# A minibinder on the helices and loop of a DUF294 domain

The starting design is a 67-residue minibinder that lays two helices against a DUF294 domain-containing protein from Insolitispirillum peregrinum. All structures and binding outcomes here are computational predictions, not measurements.

Target: MSNRNPSLDGLMRNYGWAVHDFQRLANSVSLLVASLETFDDLVAPNFYTDVDTLVNLRPTSPAARRLLDEMSDEDRLTLRKLKKTRDDLMYRFFLDNKINADASAVPSAVLEKLGTAQREIDAGNAVLNRLYQALAAQV

Starting binder: LVRKRERKKGETREDILKIIKKLEKKIEYYTELYEETPAGDTITKEIAELVIRFAVKAYKEELEALQ

The predicted pose of the binder on its target:
Amino acid sequence: MSNRNPSLDGLMRNYGWAVHDFQRLANSVSLLVASLETFDDLVAPNFYTDVDTLVNLRPTSPAARRLLDEMSDEDRLTLRKLKKTRDDLMYRFFLDNKINADASAVPSAVLEKLGTAQREIDAGNAVLNRLYQALAAQV
Amino acid sequence: LVRKRERKKGETREDILKIIKKLEKKIEYYTELYEETPAGDTITKEIAELVIRFAVKAYKEELEALQ
């Protein structure tokens, strides 16, 4: 197999980066919550539970509640949107956008959907960076 | 955003030592996380360091309370 569709390789690479960036976002959430749980028993970061708590706006701990209370309504909406972004990316992307390995090109609509997901993840990371800066200023 | 622990009336030395042990475990865990995190993942390393800084500050305050 000497020829492979370069557009498909590009899509798969960018899909991988989107997933990577979401996982970094989830890790950042867990670490920010941990920074506010100074005196609680050690809780190892729970990637799925902590991110799910914040993207659903349903805090399960006083630290998670304080983190949500620091956010503007706009920031909370940004995080709430990420629930659908994650679910679409992880469970629906290739079911809703079937890709034939022999196809000559990836449809532009598919590329736009991935770009939108990436921008939503970037916006979520921007929210978390602002929260990090606010916490860092208190030390 | 960060709240200080309220000192309890009648808090014993044993109570303070239990808190110190929890803080030591937290510092150890996040120090290892920091060292395991690649240099290119600056956000993870910065936030892990923040966790450590808060825990170390609290640790020093609890050590003073043992006096």

The binder's second helix rests on two helical stretches of the target, around L31 and Y132. Its first helix follows the target's loop from E37 to P45, and its N-terminal tail reaches the target's R66 and Q138. Each candidate is made from, and compared with, the best design so far: the baseline.

## Helix 2 against the target's helices

The first candidate combines I43->V and L50->G. Binder I43 grazes the target's R24 and S28, while L50 packs against the target's Y132 and L135. The pair is disfavored by the calculation, and no reliable pose emerges. Glycine removes a packing side chain and tends to destabilize helices, but the two mutations cannot be judged separately.

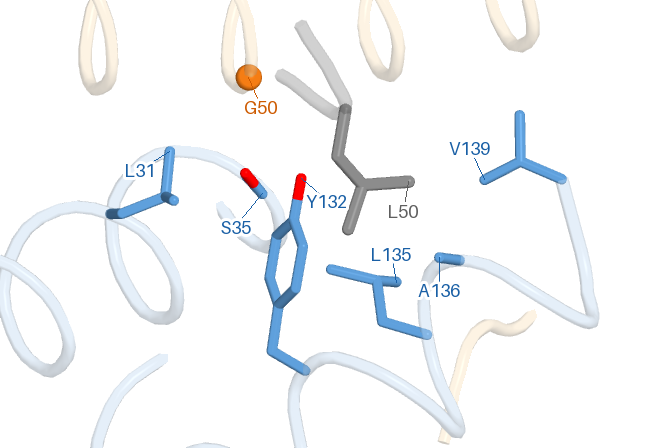
L50->G near the target's Y132 and L135, with the old side chain in gray, the new in orange and target residues in blue. The close-ups each come from a single predicted structure, whose polar contacts are dashed; some don't hold up in repeat predictions, and the text doesn't count them.

Next is I47->Y, where the isoleucine sits among the target's S28, L31, L32 and Y132. The predicted effect is strongly positive, and this becomes the baseline. Tyrosine keeps those contacts and adds a hydrogen bond to the backbone of target L128. Its ring probably fills the site better while carrying a hydroxyl within reach of that backbone.

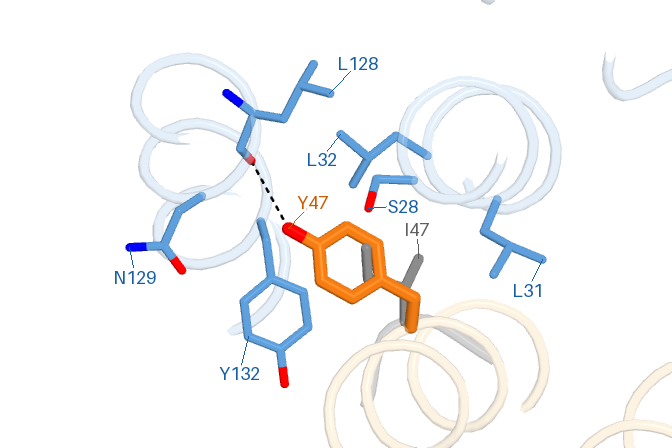
I47->Y among the target's S28, L31, L32, L128 and Y132.

Y47->K replaces that ring and its backbone bond with a flexible, charged chain. By the model, this candidate is less likely to bind. Lysine still touches the target's S28, L31 and Y132, but loses L32 and the bond to L128. A charge is probably ill suited to such hydrophobic surroundings.

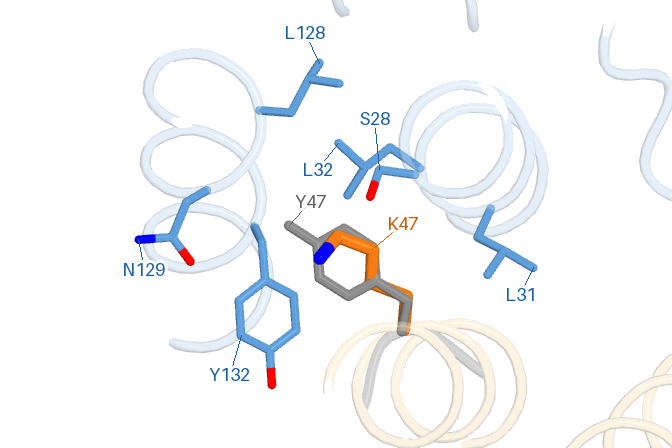
Y47->K beside the target's S28, L31, L32 and Y132.

## Helix 1 and the N-terminal tail

Y30->N changes a binder residue that packs on the target's L31, A34 and P45. The calculation strongly disfavors it. Asparagine finds no lasting contact, the binder shifts, and the salt bridge from binder K22 to target D41 disappears. The ring seems to brace the binder where the target's helix and loop come together.

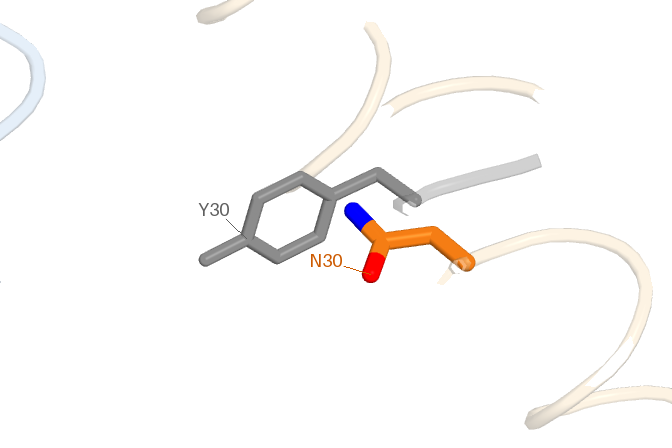
Y30->N, with the old binder laid onto the new pose and no target residue near enough to draw.

In the tail, R5->K alters a side chain resting on the target's F39. The prediction is essentially unchanged, so the baseline stays. Lysine rests on F39 too, suggesting that either long, positive side chain serves.

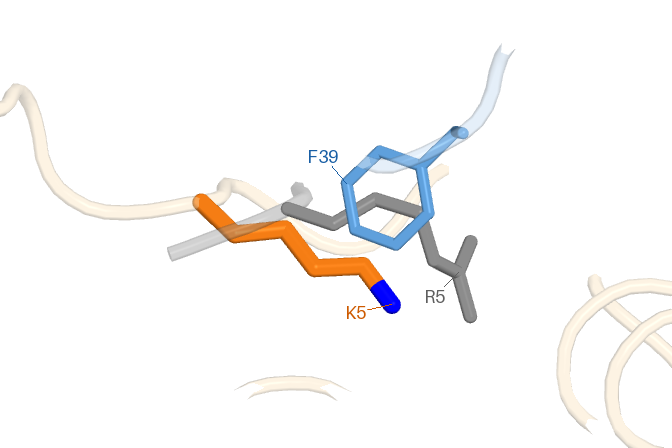
R5->K next to the target's F39.

V2->I enlarges a residue whose backbone hydrogen-bonds to the target's Q138. The calculation is indifferent, and valine is kept. Isoleucine preserves the bond and reaches the target's L36 and L135, but binder L1 loses its contact with L36, so the packing may simply be redistributed.

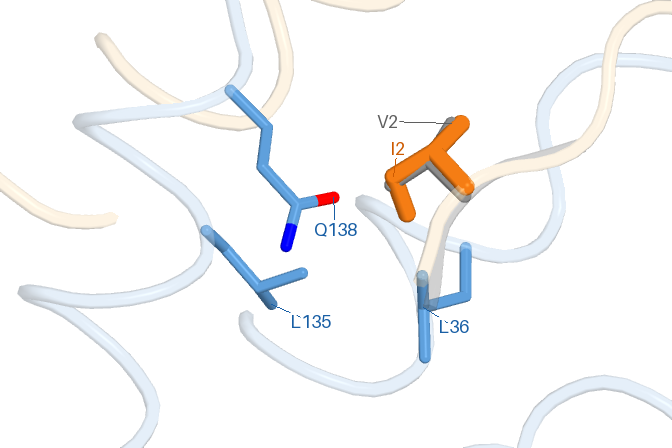
V2->I with the target's L36, L135 and Q138.

## Around the target's Y132, F39 and R24

E46->M changes a glutamate lying against the target's Y132. This candidate is favored by the calculation and becomes the baseline. Methionine packs on the same ring, although binder T44 loses its hydrogen bond to target N27. An uncharged, greasy side chain plausibly makes a better partner for the aromatic surface.

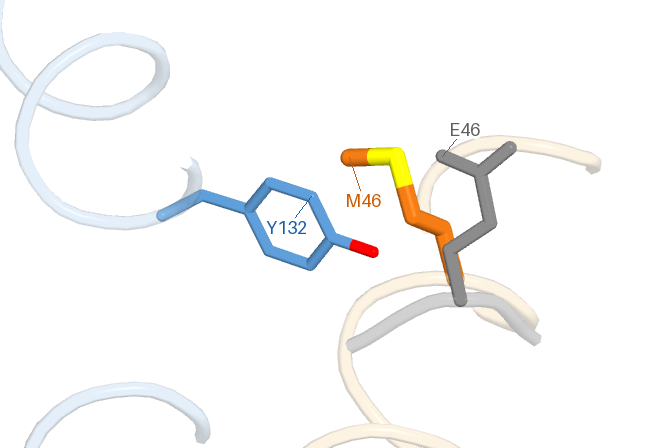
E46->M against the target's Y132.

I19->M and E62->D arrive together, at two binder positions that both touch the target's F39. Their predicted effect is negative. Methionine stays on F39, while the shorter aspartate has no consistent contact. Lost reach may matter, though either mutation could be responsible.

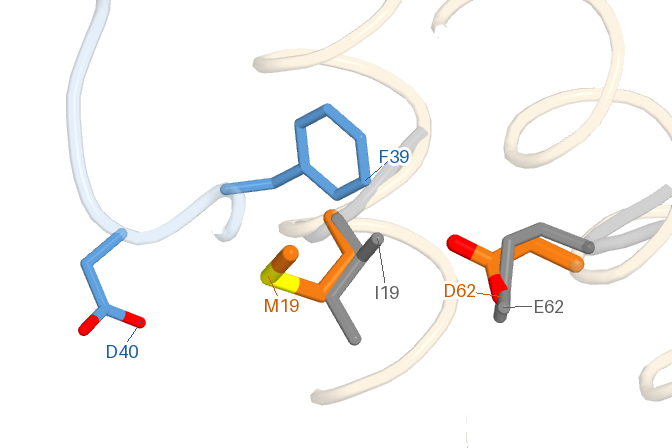
I19->M and E62->D near the target's F39 and D40.

I43->K swaps out an isoleucine that now packs on the target's R24. The model makes binding less likely. Lysine only brushes the target's R24 and N129, probably giving up useful packing while bringing one positive charge close to another.

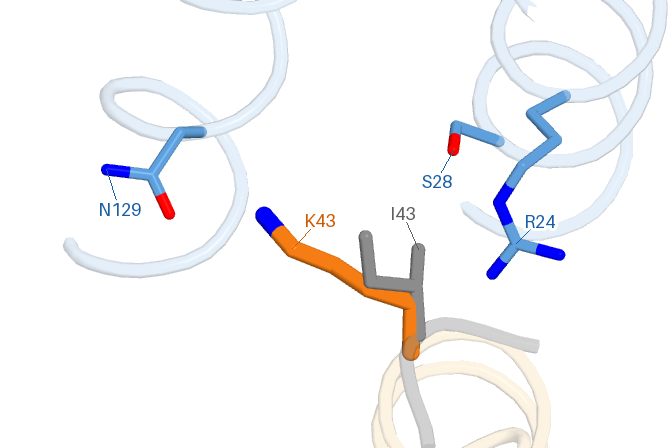
I43->K near the target's R24, S28 and N129.

## The middle and far end of helix 2

V51->R goes into a spot where valine packs on the target's L31, A34 and S35. The predicted effect is strongly negative. Arginine keeps A34 and S35 but loses L31, and the pose moves, pulling binder R5 and I19 off the target's F39. There appears to be too little room for a long, charged residue.

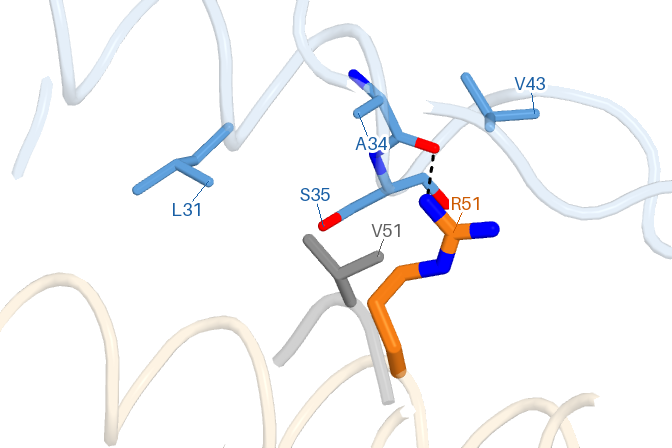
V51->R beside the target's L31, A34 and S35.

Y47->V shrinks the residue that packs on the target's S28, L31, L32 and Y132 and bonds to L128. This is heavily disfavored by the calculation, which cannot place the binder with confidence. Valine presumably leaves the site underfilled, and it has no hydroxyl to offer.

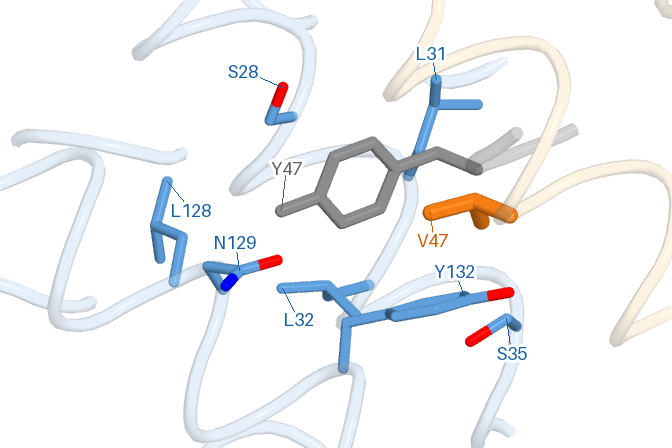
Y47->V with the target's S28, L31, L32, L128 and Y132.

R53->V replaces an arginine that both packs on the target's V139 and hydrogen-bonds to its backbone. The candidate is less likely to bind, by the model. Valine retains the packing but not the bond, which suggests that arginine's polar tip is useful here.

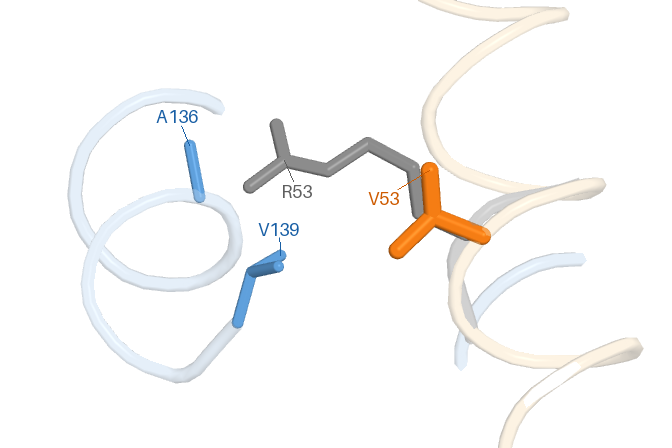
R53->V near the target's A136 and V139.

Y47->I trades the tyrosine by the target's L32 and L128 for the original residue, now with M46 next door. The predicted effect is large and negative. Isoleucine touches the target's S28, L31, L32 and Y132 again, but the L128 bond is gone and binder V51 loses its contact with L31. Touching the same neighbors is apparently not enough.

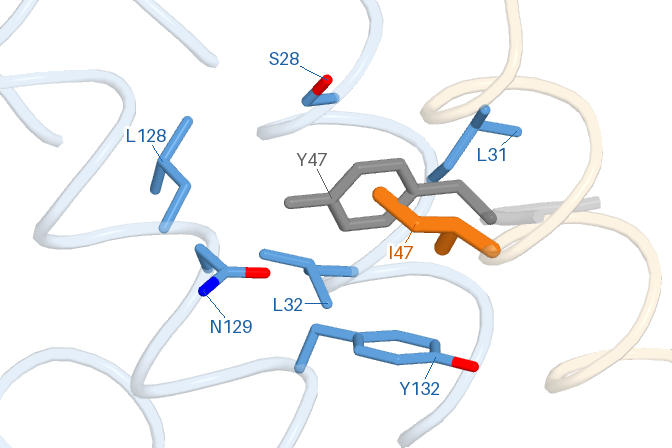
Y47->I among the target's S28, L31, L32, L128 and Y132.

Y47->V and R53->M together change the side chains that bond to the target's backbone at L128 and V139. Binding becomes far less likely in the model, with no dependable pose. Y47->V did the same alone, so this says little about methionine.

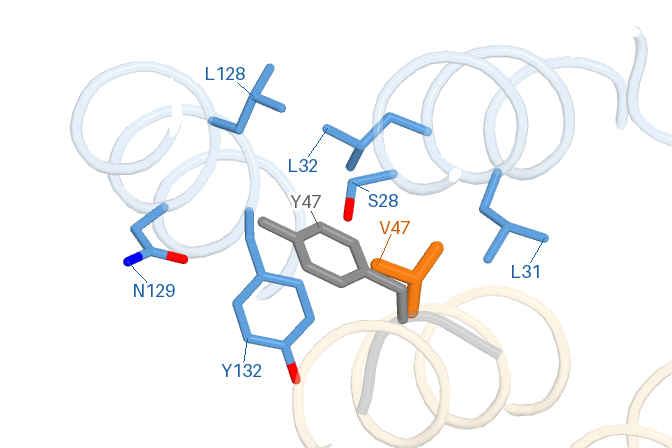
Y47->V, one of the paired mutations, near the target's L31, L32 and Y132.

## Along the target's loop

K26->W replaces a lysine that hydrogen-bonds to the backbone of the target's A34 and E37. The calculation disfavors it by a wide margin. Tryptophan packs on the target's T38, L42 and V43, but those bonds vanish, the binder shifts, and contacts with target F39 and D41 are lost. A bulky ring probably cannot stand in for a slender chain whose amine reaches backbone oxygens.

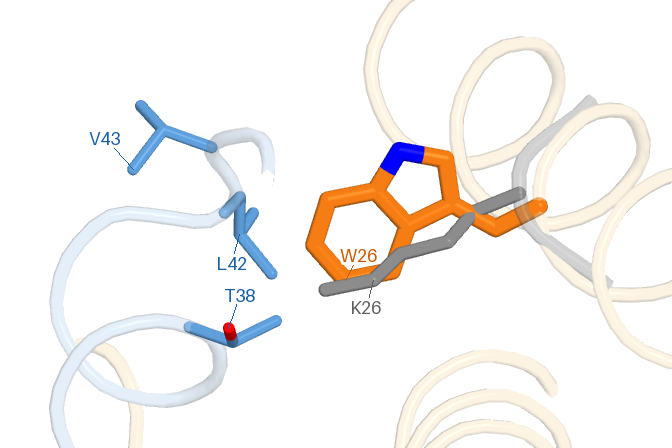
K26->W by the target's T38, L42 and V43, with the old binder laid onto the new pose.

A48->V and A55->L enlarge two binder alanines that only just reach the target's L31 and T38, respectively. The predicted effect is positive, and both join the baseline. V48 now packs on L31 and L55 on T38, although binder Y30 lets go of L31. Filling small gaps is a likely explanation, but neither mutation can be credited alone.

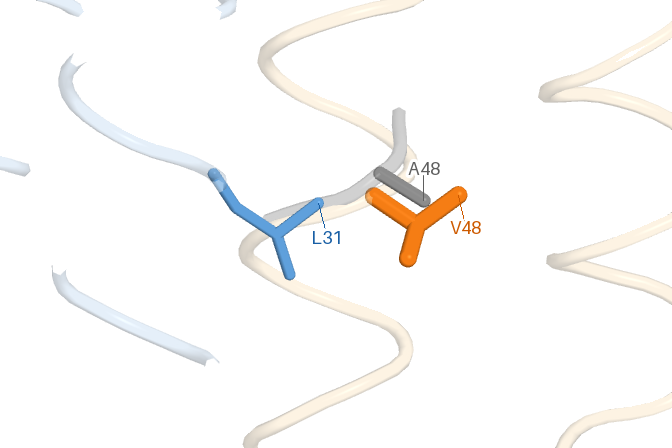
A48->V against the target's L31.

L23->R is paired with R53->M. Binder L23 packs on the target's T38 and F39, and R53 holds the target's V139. This combination is disfavored by the calculation. R23 exchanges its packing for a hydrogen bond to the T38 backbone, while M53 touches V139 without bonding to it. Either loss could account for the result.

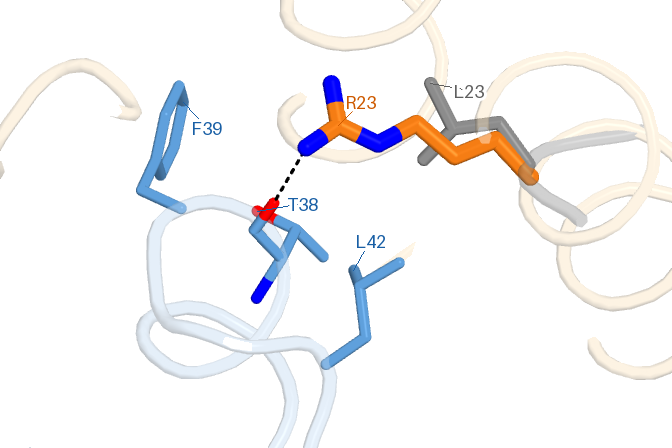
L23->R near the target's T38, F39 and L42.

K22->F changes the lysine that forms a salt bridge with the target's D41. The predicted effect is neutral, and lysine stays. Phenylalanine packs on the target's F39, D40 and D41, perhaps making up for the lost charge pair.

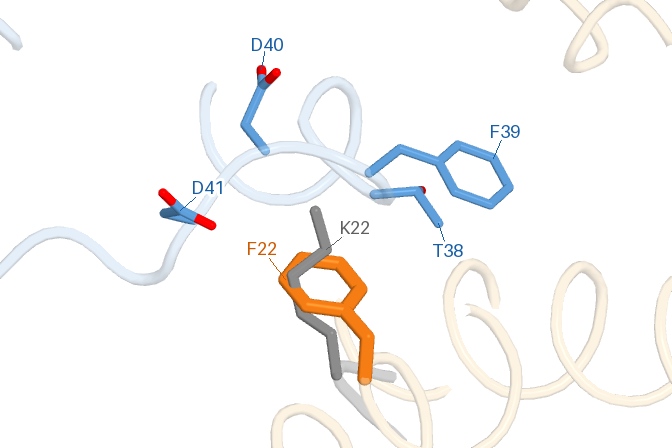
K22->F beside the target's F39, D40 and D41.

## What this target wants

The best design carries E46->M, I47->Y, A48->V and A55->L. It is strongly favored over the start by the calculation, and its interface is predicted with confidence.

Final binder: LVRKRERKKGETREDILKIIKKLEKKIEYYTELYEETPAGDTITKMYVELVIRFLVKAYKEELEALQ

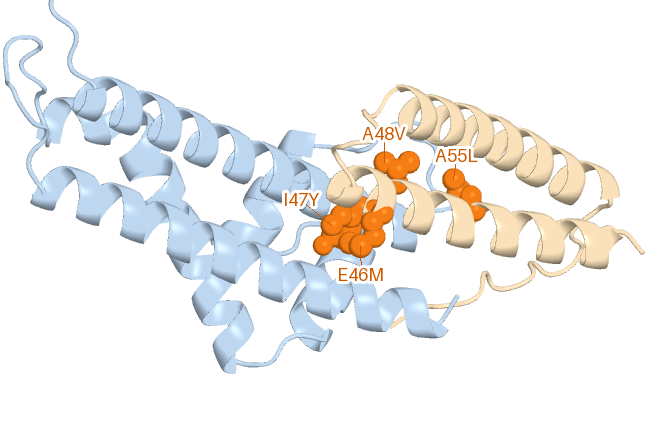
The final complex, with the target in pale blue, the binder in pale orange and the changed side chains as orange spheres.

The predictions favor a largely hydrophobic face on binder helix 2, centered on tyrosine at 47, which packs among the target's L31, L32 and Y132 and bonds to the L128 backbone. Around it they prefer isoleucine to lysine at 43, methionine to glutamate at 46, a compact valine at 51, and valine and leucine as a pair at 48 and 55. Binder L50 and F54 cover the target's L135, though neither is tested alone.

They also favor keeping binder K26 and R53, whose long polar side chains reach the target's backbone, and the Y30 ring over the target's P45. Binder positions 2, 5 and 22 tolerate the substitutions tried. The changes to avoid, by the model, are aliphatic replacements at 47, positive charge at 43, 47 or 51, a small polar residue at 30, a bulky ring at 26, and valine at 53.